Side-chain preferences of an antibody Fv modelled against an Aeromonas DUF3846 protein

An isoleucine in a loop of the target, a DUF3846 domain-containing protein from Aeromonas, was the most distinctive residue of the site studied here. Both chains of the starting antibody Fv converged on it, covering its side chain and hydrogen bonding to its backbone. Every structure and binding outcome described here was predicted by computation, and none was measured.

The target sequence, which may represent one domain of the protein, was: MRLFMKFSVQSLDVPVLMEDMVLMDPKRDRLSQLQSAVDDLIAVLHYGDGWALLMGDNAIGVYPSWRVPQDSKLFKFMPEHTYISGFPVCTGPVLLVHDDGTNFGGFTEAQLMKLLRS

The starting Fv was: VH: QVQLQQSGPGLVKPSQTLSLTCTVAGGSISVGSRAWSWIRQPAGKGLEWIGRIYYRGRTNYNPSLKSRVTISVDTSKNQFSLRLSSVTAEDTAVYYCARLPRFSSPSYGGMDVWGKGTTVTVSS VL: AIRMTQSPSSLSASVGDRVTITCQASQDIVADLNWYQQKPGKAPKLLIYVAEKLQTGVPSRFSGSGFGTDFTFTISSLQPEDIATYYCQQFYGETLTFGQGTKLEIK

The two are predicted to dock like this:
Amino acid sequence: MRLFMKFSVQSLDVPVLMEDMVLMDPKRDRLSQLQSAVDDLIAVLHYGDGWALLMGDNAIGVYPSWRVPQDSKLFKFMPEHTYISGFPVCTGPVLLVHDDGTNFGGFTEAQLMKLLRS
Amino acid sequence: QVQLQQSGPGLVKPSQTLSLTCTVAGGSISVGSRAWSWIRQPAGKGLEWIGRIYYRGRTNYNPSLKSRVTISVDTSKNQFSLRLSSVTAEDTAVYYCARLPRFSSPSYGGMDVWGKGTTVTVSS
Amino acid sequence: AIRMTQSPSSLSASVGDRVTITCQASQDIVADLNWYQQKPGKAPKLLIYVAEKLQTGVPSRFSGSGFGTDFTFTISSLQPEDIATYYCQQFYGETLTFGQGTKLEIK
């Protein structure tokens, strides 16, 4: 079973980060699943060691920007270029994906736990 | 290096439709850019955003102008256009076109290339 | 609509001075703010994007800072060619608005 993570913020008085584990369906086109998750084409925020952060290519002007909470799973993966005044900032939904050599085939829970401990 | 070349009439009568065109030179309108915007500036005054069109056709318009504005793209002519209907003297301004680069570009939040401007006068 | 208020409306400074212009948003816009320079008779030119990032080709004497509602634009050592009007511009959400501008003159 292969997964990716989706991070998004509801429009609330106090923004709440939603962290969703999403099942990668092996019978469906993988790019289409990722584009559906951000409701847009894909832009790459960061890629390293087979892991990538993705966002919507048109997110600016469509979705609000948001601060990444320090206690979120996303925080440790935010690249330096996303930091503004000491805070990592995203715009719209962000995906954490893994490239298993099959064009973002997803990750297992074990792979995620190993990544989080590093 | 992308440049924006503006064209359109400088004089428009009240109640008519203002029509301006911006041609992309030194690159393709379909590549490297996320959105195309129109901005205006009355003489001696500040800048007012009119709207933008994203490369896949989605538009956002200034709410105060939305009922009168249409922005469109013609990829075969490498152009995007502004139509502003039912103009009055309050629409007299310099009109600029500008591009919003792709998110992966270093200037992703800002309009990094601007046209030189077209002075439009609305007068009877 | 998000209102952007610049201060001051105009200022005069000497070559070599540190110049500071502020911009206040009517609501939290996180870091969704740009700074533009406009010389008389010319189109605006992007200097700073996303509050603090320097556009390619812009001299390092220009900088920006701020987060939330309060933003600052700084010229560390004013040069004669910096005579212009400066605008902040928010891009939070679907609509864009500009500050009213700050005219900068050399004494």

Binder residues carry the prefix H: for the heavy chain or L: for the light chain, and target residues carry none. Numbering runs sequentially along each chain and follows no antibody scheme. Each variant was made from, and compared with, the best design at that point, called the parent.

In the starting model, H:Arg34, H:Phe103, H:Tyr108 and L:Phe91 surrounded that isoleucine, Ile60. The heavy chain also engaged Asp57, Asn58 and Gly61 in the same loop, together with Leu41 and Met55. The light chain extended over the strand residues Ser65, Arg67 and Val89 and reached another loop at Ile84 and Ser85.

The first variant carried asparagine in place of L:Asp32, in CDR-L1, and was predicted to bind much more weakly. The aspartate had formed a hydrogen bond with Ser65, whereas the variant could not be placed reliably on the target. Asparagine is nearly the same size and can also hydrogen bond, so the result suggested that the charge or the particular geometry of the carboxylate mattered. The starting design remained the parent.

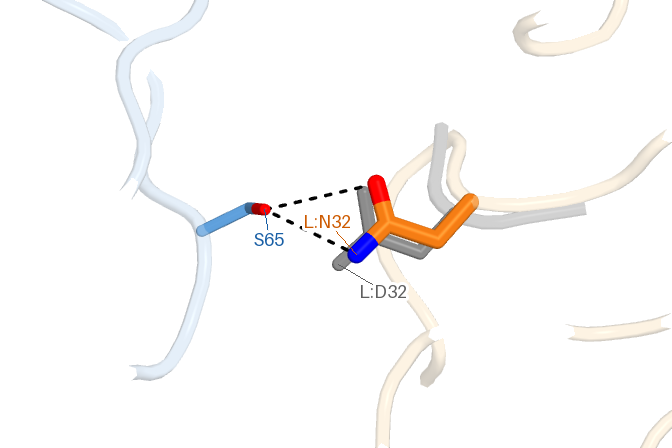
Asparagine in place of L:Asp32 near Ser65, with the old side chain in gray, the new one in orange and the target in blue. Throughout, dashed lines are the polar contacts of just the one model drawn; the text follows the consensus of the predictions, so the two can differ.

With phenylalanine in place of H:Tyr54, in CDR-H2, and threonine in place of L:Glu94, in CDR-L3, predicted binding was stronger. The phenylalanine still lay against Asn58 but, lacking a hydroxyl, gave up the tyrosine's hydrogen bond to the Ile60 backbone. The glutamate had only grazed Gly61, and the threonine grazed Val62 as well. A small uncharged residue may have suited this largely nonpolar stretch, although the contacts offered little explanation and neither mutation could be credited alone. Both were carried forward.

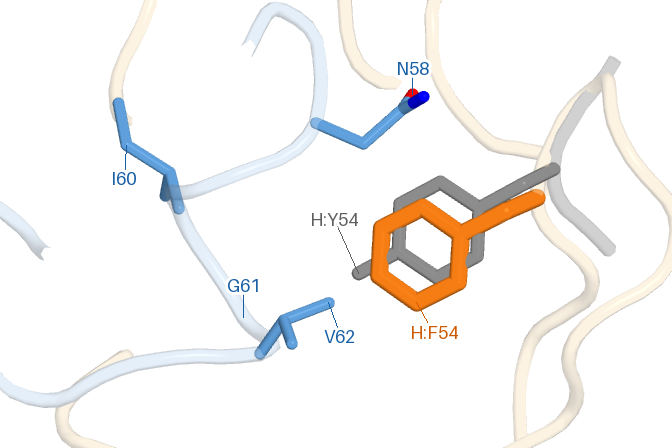
Phenylalanine in place of H:Tyr54, with Asn58, Ile60, Gly61 and Val62.

Methionine in place of L:Phe91 and isoleucine in place of L:Thr94, both in CDR-L3, gave a far poorer predicted binder. The phenylalanine had rested on Ile60 and the threonine had lightly touched Gly61 and Val62, but no dependable complex emerged for the variant. A flexible methionine might have covered Ile60 less well than a rigid ring, or the larger isoleucine might have crowded the loop. The pair was discarded.

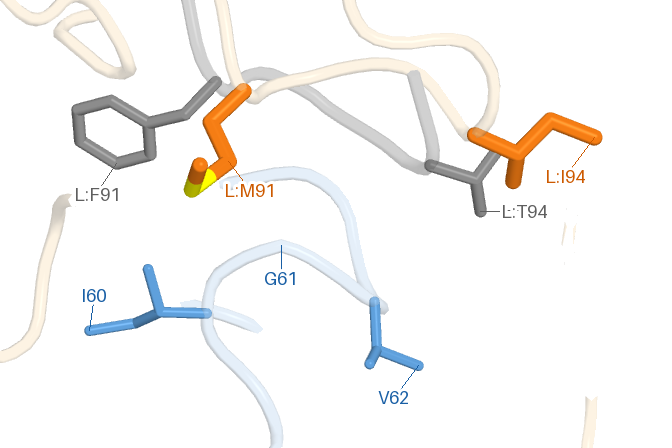
Methionine in place of L:Phe91 and isoleucine in place of L:Thr94, with Ile60, Gly61 and Val62.

Another variant combined phenylalanine in place of L:Ala31, in CDR-L1, with arginine in place of L:Glu52, in CDR-L2. Its predicted binding was much weaker. Both original residues had contacted Ile84, and the glutamate had also hydrogen bonded to the side chain and backbone of Ser85. The variant's position on the target was uncertain. A phenyl ring may not have fitted where a methyl group sufficed, and arginine could not be expected to accept hydrogen bonds as a carboxylate does. Neither mutation was kept.

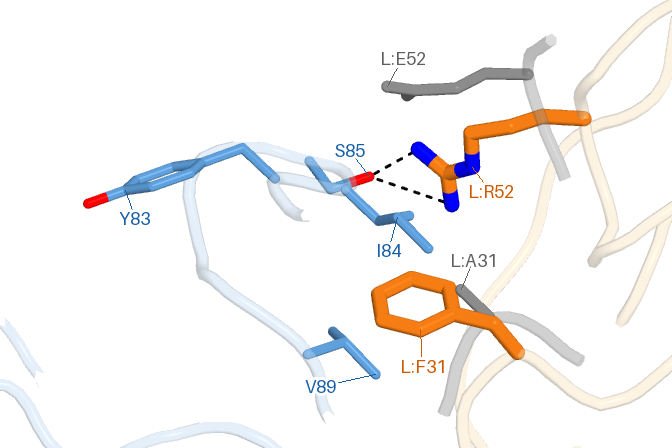
Arginine in place of L:Glu52 and phenylalanine in place of L:Ala31, with Tyr83, Ile84, Ser85 and Val89.

Serine in place of L:Asp32 produced an Fv that was predicted to bind far more weakly, and the parent was retained. With the aspartate that had bonded to Ser65 gone, the model again offered no reliable binding arrangement. Serine is shorter and neutral, and its result, taken with that of asparagine, implied that polarity alone was insufficient here.

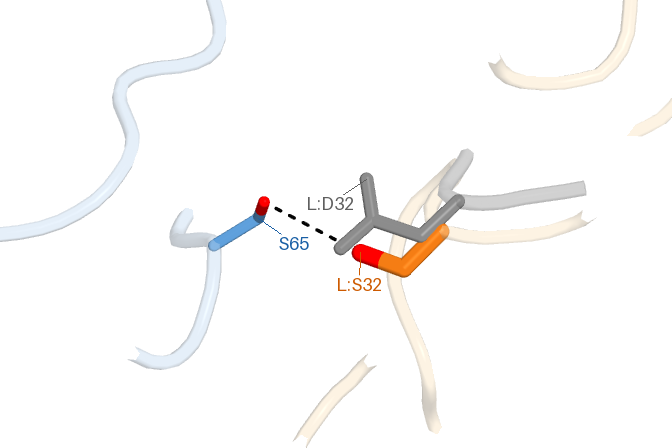
Serine in place of L:Asp32, with the target's Ser65.

When arginine in place of L:Glu52 was paired with threonine in place of L:Gly93, in CDR-L3, the result was a much poorer predicted binder. The glutamate had engaged Ile84 and Ser85, while the glycine had only brushed Gly61 and Val62. No trustworthy complex was obtained, and the variant was dropped. Its recurrence in a weakened design cast suspicion on L:Arg52, but that mutation was never examined alone, and a branched threonine could itself have strained a loop built around glycine.

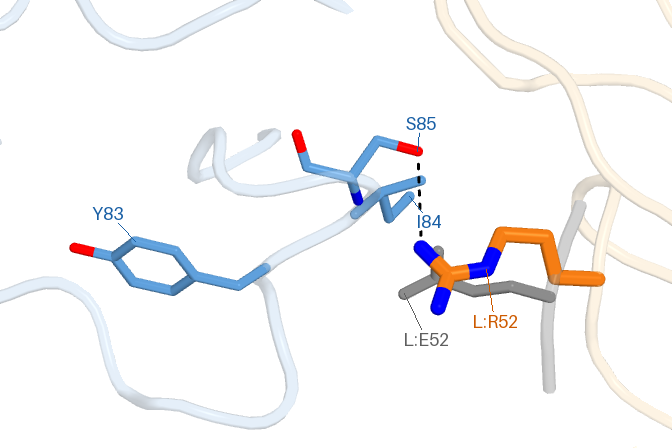
Arginine in place of L:Glu52, with Tyr83, Ile84 and Ser85.

Glycine in place of L:Val30, in CDR-L1, made predicted binding much weaker and was not adopted. The valine had nestled against Ser65 and Val89, and without it the Fv had no well-defined placement. Because this mutation stood alone, the effect belonged to this position. It probably reflected the loss of a compact hydrophobic contact, perhaps compounded by greater flexibility in the loop that also carried L:Asp32.

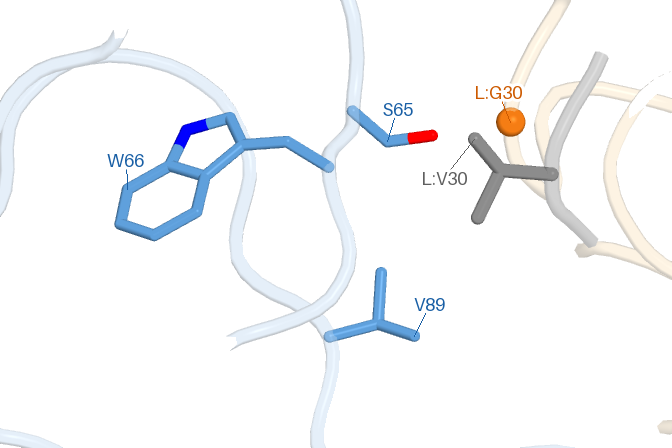
Glycine in place of L:Val30, with Ser65, Trp66 and Val89.

An Fv with arginine in place of L:Asp32 and serine in place of L:Thr94 was predicted to bind much more weakly. The parent's hydrogen bond to Ser65 and its light touch on Gly61 and Val62 gave way to an unreliable model. Arginine reversed the charge and added bulk at a position already known to be sensitive, making it the likelier cause, although a contribution from the serine could not be excluded. The parent was unchanged.

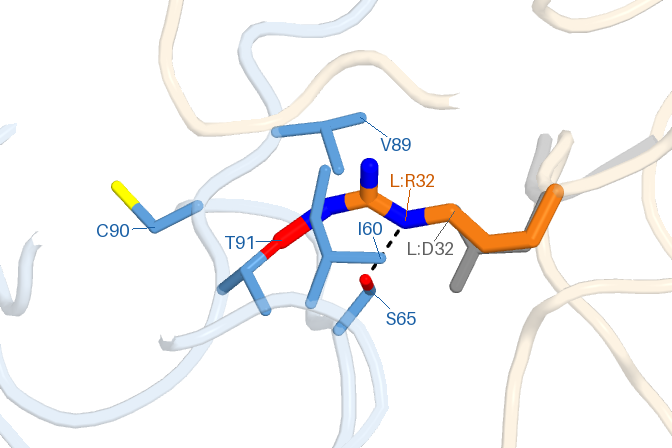
Arginine in place of L:Asp32, with Ile60, Ser65, Val89, Cys90 and Thr91.

Arginine in place of H:Phe103, in CDR-H3, yielded a better predicted binder. The phenylalanine had made nonpolar contacts with Leu45, Met55 and Ile60. The arginine gave up Leu45, kept Met55 and Ile60, and came against Asp57, to which it hydrogen bonded through its backbone. Elsewhere, H:Ser33 and H:Arg102 settled against Asp57, and L:Asp28 formed a salt bridge with Arg67. The position thus appeared to suit a side chain that could cover hydrophobic surface while tolerating an acidic neighbour. This variant became the parent.

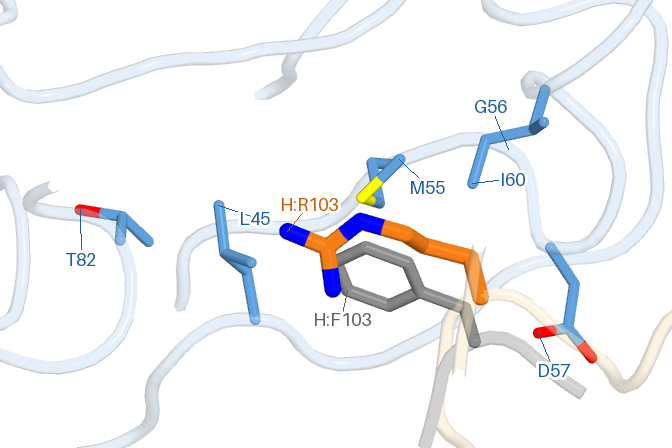
Arginine in place of H:Phe103, with Leu45, Met55, Gly56, Asp57 and Ile60.

Aspartate in place of H:Arg102, in CDR-H3, together with asparagine in place of L:Gly93, weakened predicted binding. The arginine had lain against Asp57, whereas the aspartate made no persistent contact, plausibly because like charges repelled. The glycine had skimmed the stretch from Gly61 to Pro64, but the asparagine brushed only Gly61. The Fv also shifted on the target. H:Arg34 and H:Arg52 gained hydrogen bonds to the backbones of Ile60 and Gly61, respectively, while H:Ser33 lost Asp57 and H:Phe54 lost Asn58 and Gly61. The blame could not be divided between the mutations, and both were discarded.

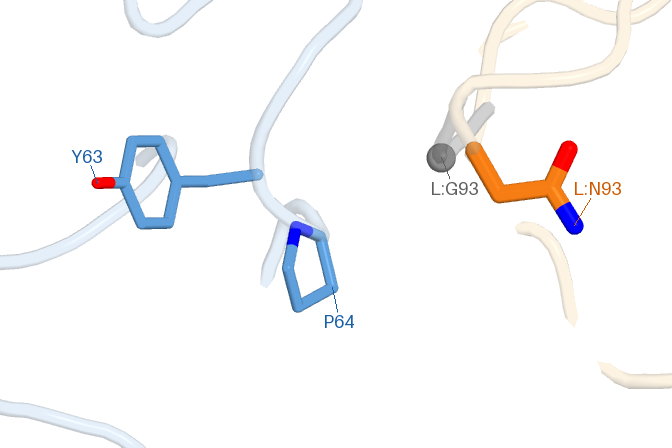
Asparagine in place of L:Gly93, with Tyr63 and Pro64.

With glutamate in place of L:Gln55, in CDR-L2, and valine in place of L:Leu96, in CDR-L3, the Fv was predicted to bind more tightly. Neither position touched the target consistently before or after mutation, so the contacts did not explain the gain. An indirect effect on loop shape or chain pairing was conceivable but was not demonstrated. Both mutations entered the parent.

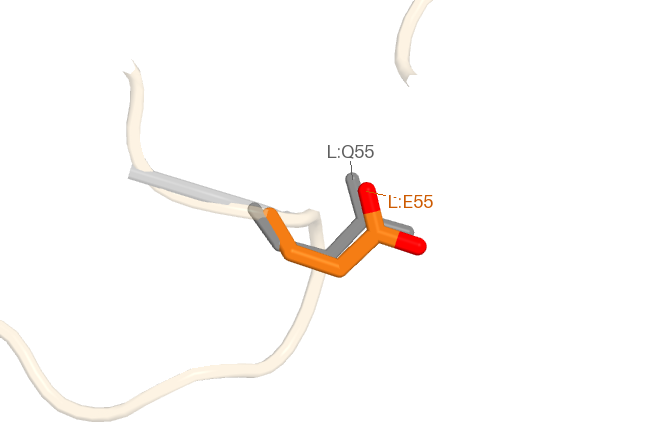
Glutamate in place of L:Gln55, with no target residue near enough to be drawn.

Glutamine in place of H:Phe54 and histidine in place of H:Arg103 made predicted binding stronger. The phenylalanine had by then lain against Asn58, Gly61 and Val62. The glutamine exchanged these contacts for a hydrogen bond to the Ile60 backbone, such as the original tyrosine had made. The histidine preserved the arginine's contacts with Met55 and Asp57, including the bond between backbones. It also reached Ile60, which the arginine had ceased to contact in this parent, and Thr91, and it hydrogen bonded to the Gly56 backbone.

Nearby, H:Arg52 closed on Gly61 and H:Leu100 on Ile60, although L:Glu52 lost its bond to the Ser85 side chain. A ring that was both flat and polar may have matched the mixed surface at position 103 especially well, but its effect was not separated from that of the glutamine. Both mutations were carried forward.

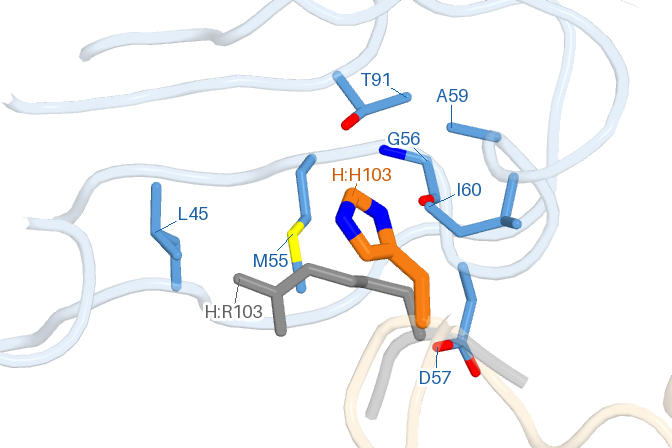
Histidine in place of H:Arg103, with Met55, Gly56, Asp57, Ile60 and Thr91.

Threonine in place of H:Ser104, in CDR-H3, and isoleucine in place of L:Asp32 gave a far poorer predicted binder. The serine had hydrogen bonded to Asp57 through its backbone and side chain, and the aspartate to Ser65. The variant lacked a credible placement and was set aside. Isoleucine has no polar group to offer Ser65, which agreed with the earlier sensitivity of position 32, so little could be concluded about the threonine.

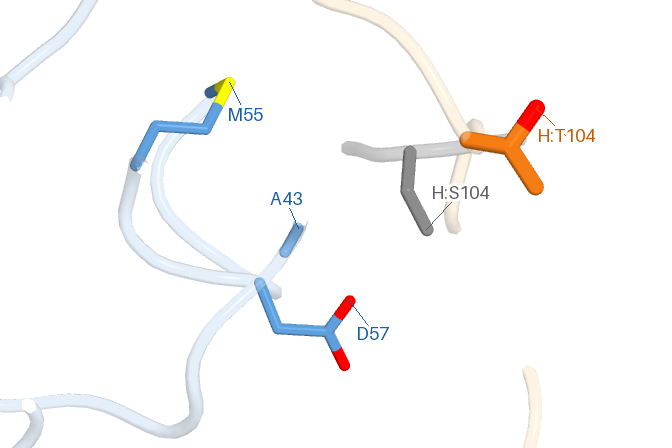
Threonine in place of H:Ser104, with Ala43, Met55 and Asp57.

Asparagine in place of L:Asp32, now accompanied by aspartate in place of L:Ala51, in CDR-L2, left predicted binding much weaker. Here the asparagine kept the hydrogen bond to Ser65, and position 51 still only grazed Ile84. H:Ser33 gained a contact with Asn58, but H:Leu100 left Ile60 and L:Lys53 lost its hydrogen bond to the His81 backbone. Preserving the bond to Ser65 was evidently not enough. The missing charge at position 32 or the new charge beside hydrophobic Ile84 could have contributed, and neither mutation was retained.

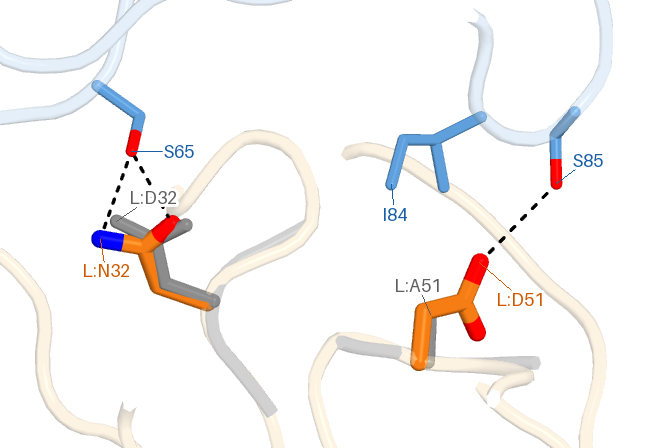
Asparagine in place of L:Asp32 and aspartate in place of L:Ala51, with Ser65, Ile84 and Ser85.

A variant bearing tryptophan in place of H:Gly32, in CDR-H1, and glutamate in place of L:Val30 was predicted to bind far more weakly. The glycine had just reached Leu41 and Asn58, and the valine had sat against Ser65 and Val89. No reliable complex was found, and the parent stood. Glutamate, like glycine before it, removed a compact hydrophobic side chain from position 30, but the bulky tryptophan might equally have obstructed the interface.

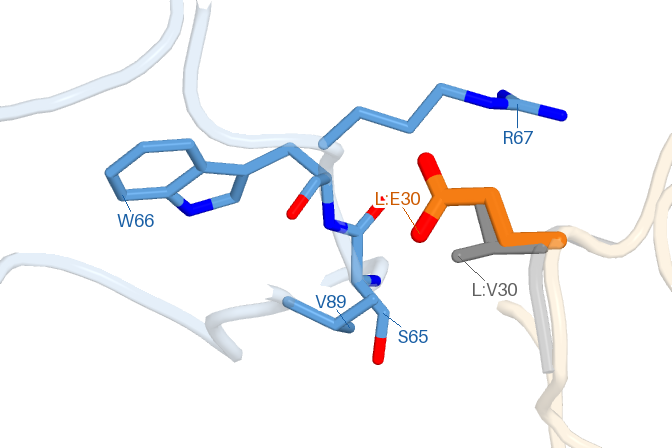
Glutamate in place of L:Val30, overlaid on the parent's binding position, with Ser65, Trp66, Arg67 and Val89.

The best design overall was the variant that introduced H:Gln54 and H:His103, which also inherited L:Glu55, L:Thr94 and L:Val96. It was predicted to bind much more tightly than the starting Fv, and its interface was modelled with confidence.

Its sequence was: VH: QVQLQQSGPGLVKPSQTLSLTCTVAGGSISVGSRAWSWIRQPAGKGLEWIGRIQYRGRTNYNPSLKSRVTISVDTSKNQFSLRLSSVTAEDTAVYYCARLPRHSSPSYGGMDVWGKGTTVTVSS VL: AIRMTQSPSSLSASVGDRVTITCQASQDIVADLNWYQQKPGKAPKLLIYVAEKLETGVPSRFSGSGFGTDFTFTISSLQPEDIATYYCQQFYGTTVTFGQGTKLEIK

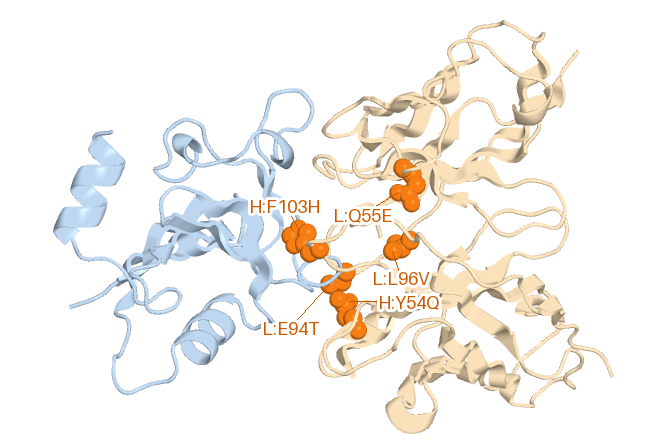
The whole final complex, with the target in pale blue, the binder in pale orange and the side chains that differ from the start as orange spheres.

Taken together, the predictions favored a heavy chain that met the loop from Asp57 to Val62 with both nonpolar cover and hydrogen bonds. In the best design, H:Leu100, H:His103, H:Tyr108 and L:Phe91 enclosed Ile60, while H:Gln54 and H:Arg52 bonded to the loop's backbone and L:Thr94 lay against Val62. Position 103 did better with a large polar side chain than with phenylalanine, a preference shown in isolation only for arginine. Asp57 was partnered by H:Arg102 and H:Ser104, and an acid at position 102 appeared unsuitable. Salt bridges from H:Arg56 to Asp39 and from L:Asp28 to Arg67 flanked the site, although neither position was varied.

On the light chain, the predictions most clearly favored aspartate at position 32, facing Ser65, and a compact hydrophobic residue such as valine at position 30, against Val89. Every replacement tried at either position came with much weaker predicted binding. More tentatively, because the evidence came from paired mutations, they favored small nonpolar residues at L:Ala31 and L:Ala51 beside Ile84, an acid at L:Glu52 for Ser85, a ring at L:Phe91, and glycine at L:Gly93 and H:Gly32. The changes to avoid were loss of the carboxylate at Ser65, loss of hydrophobic contact with Val89, and added bulk or charge reversal around Ile84 and Ser85.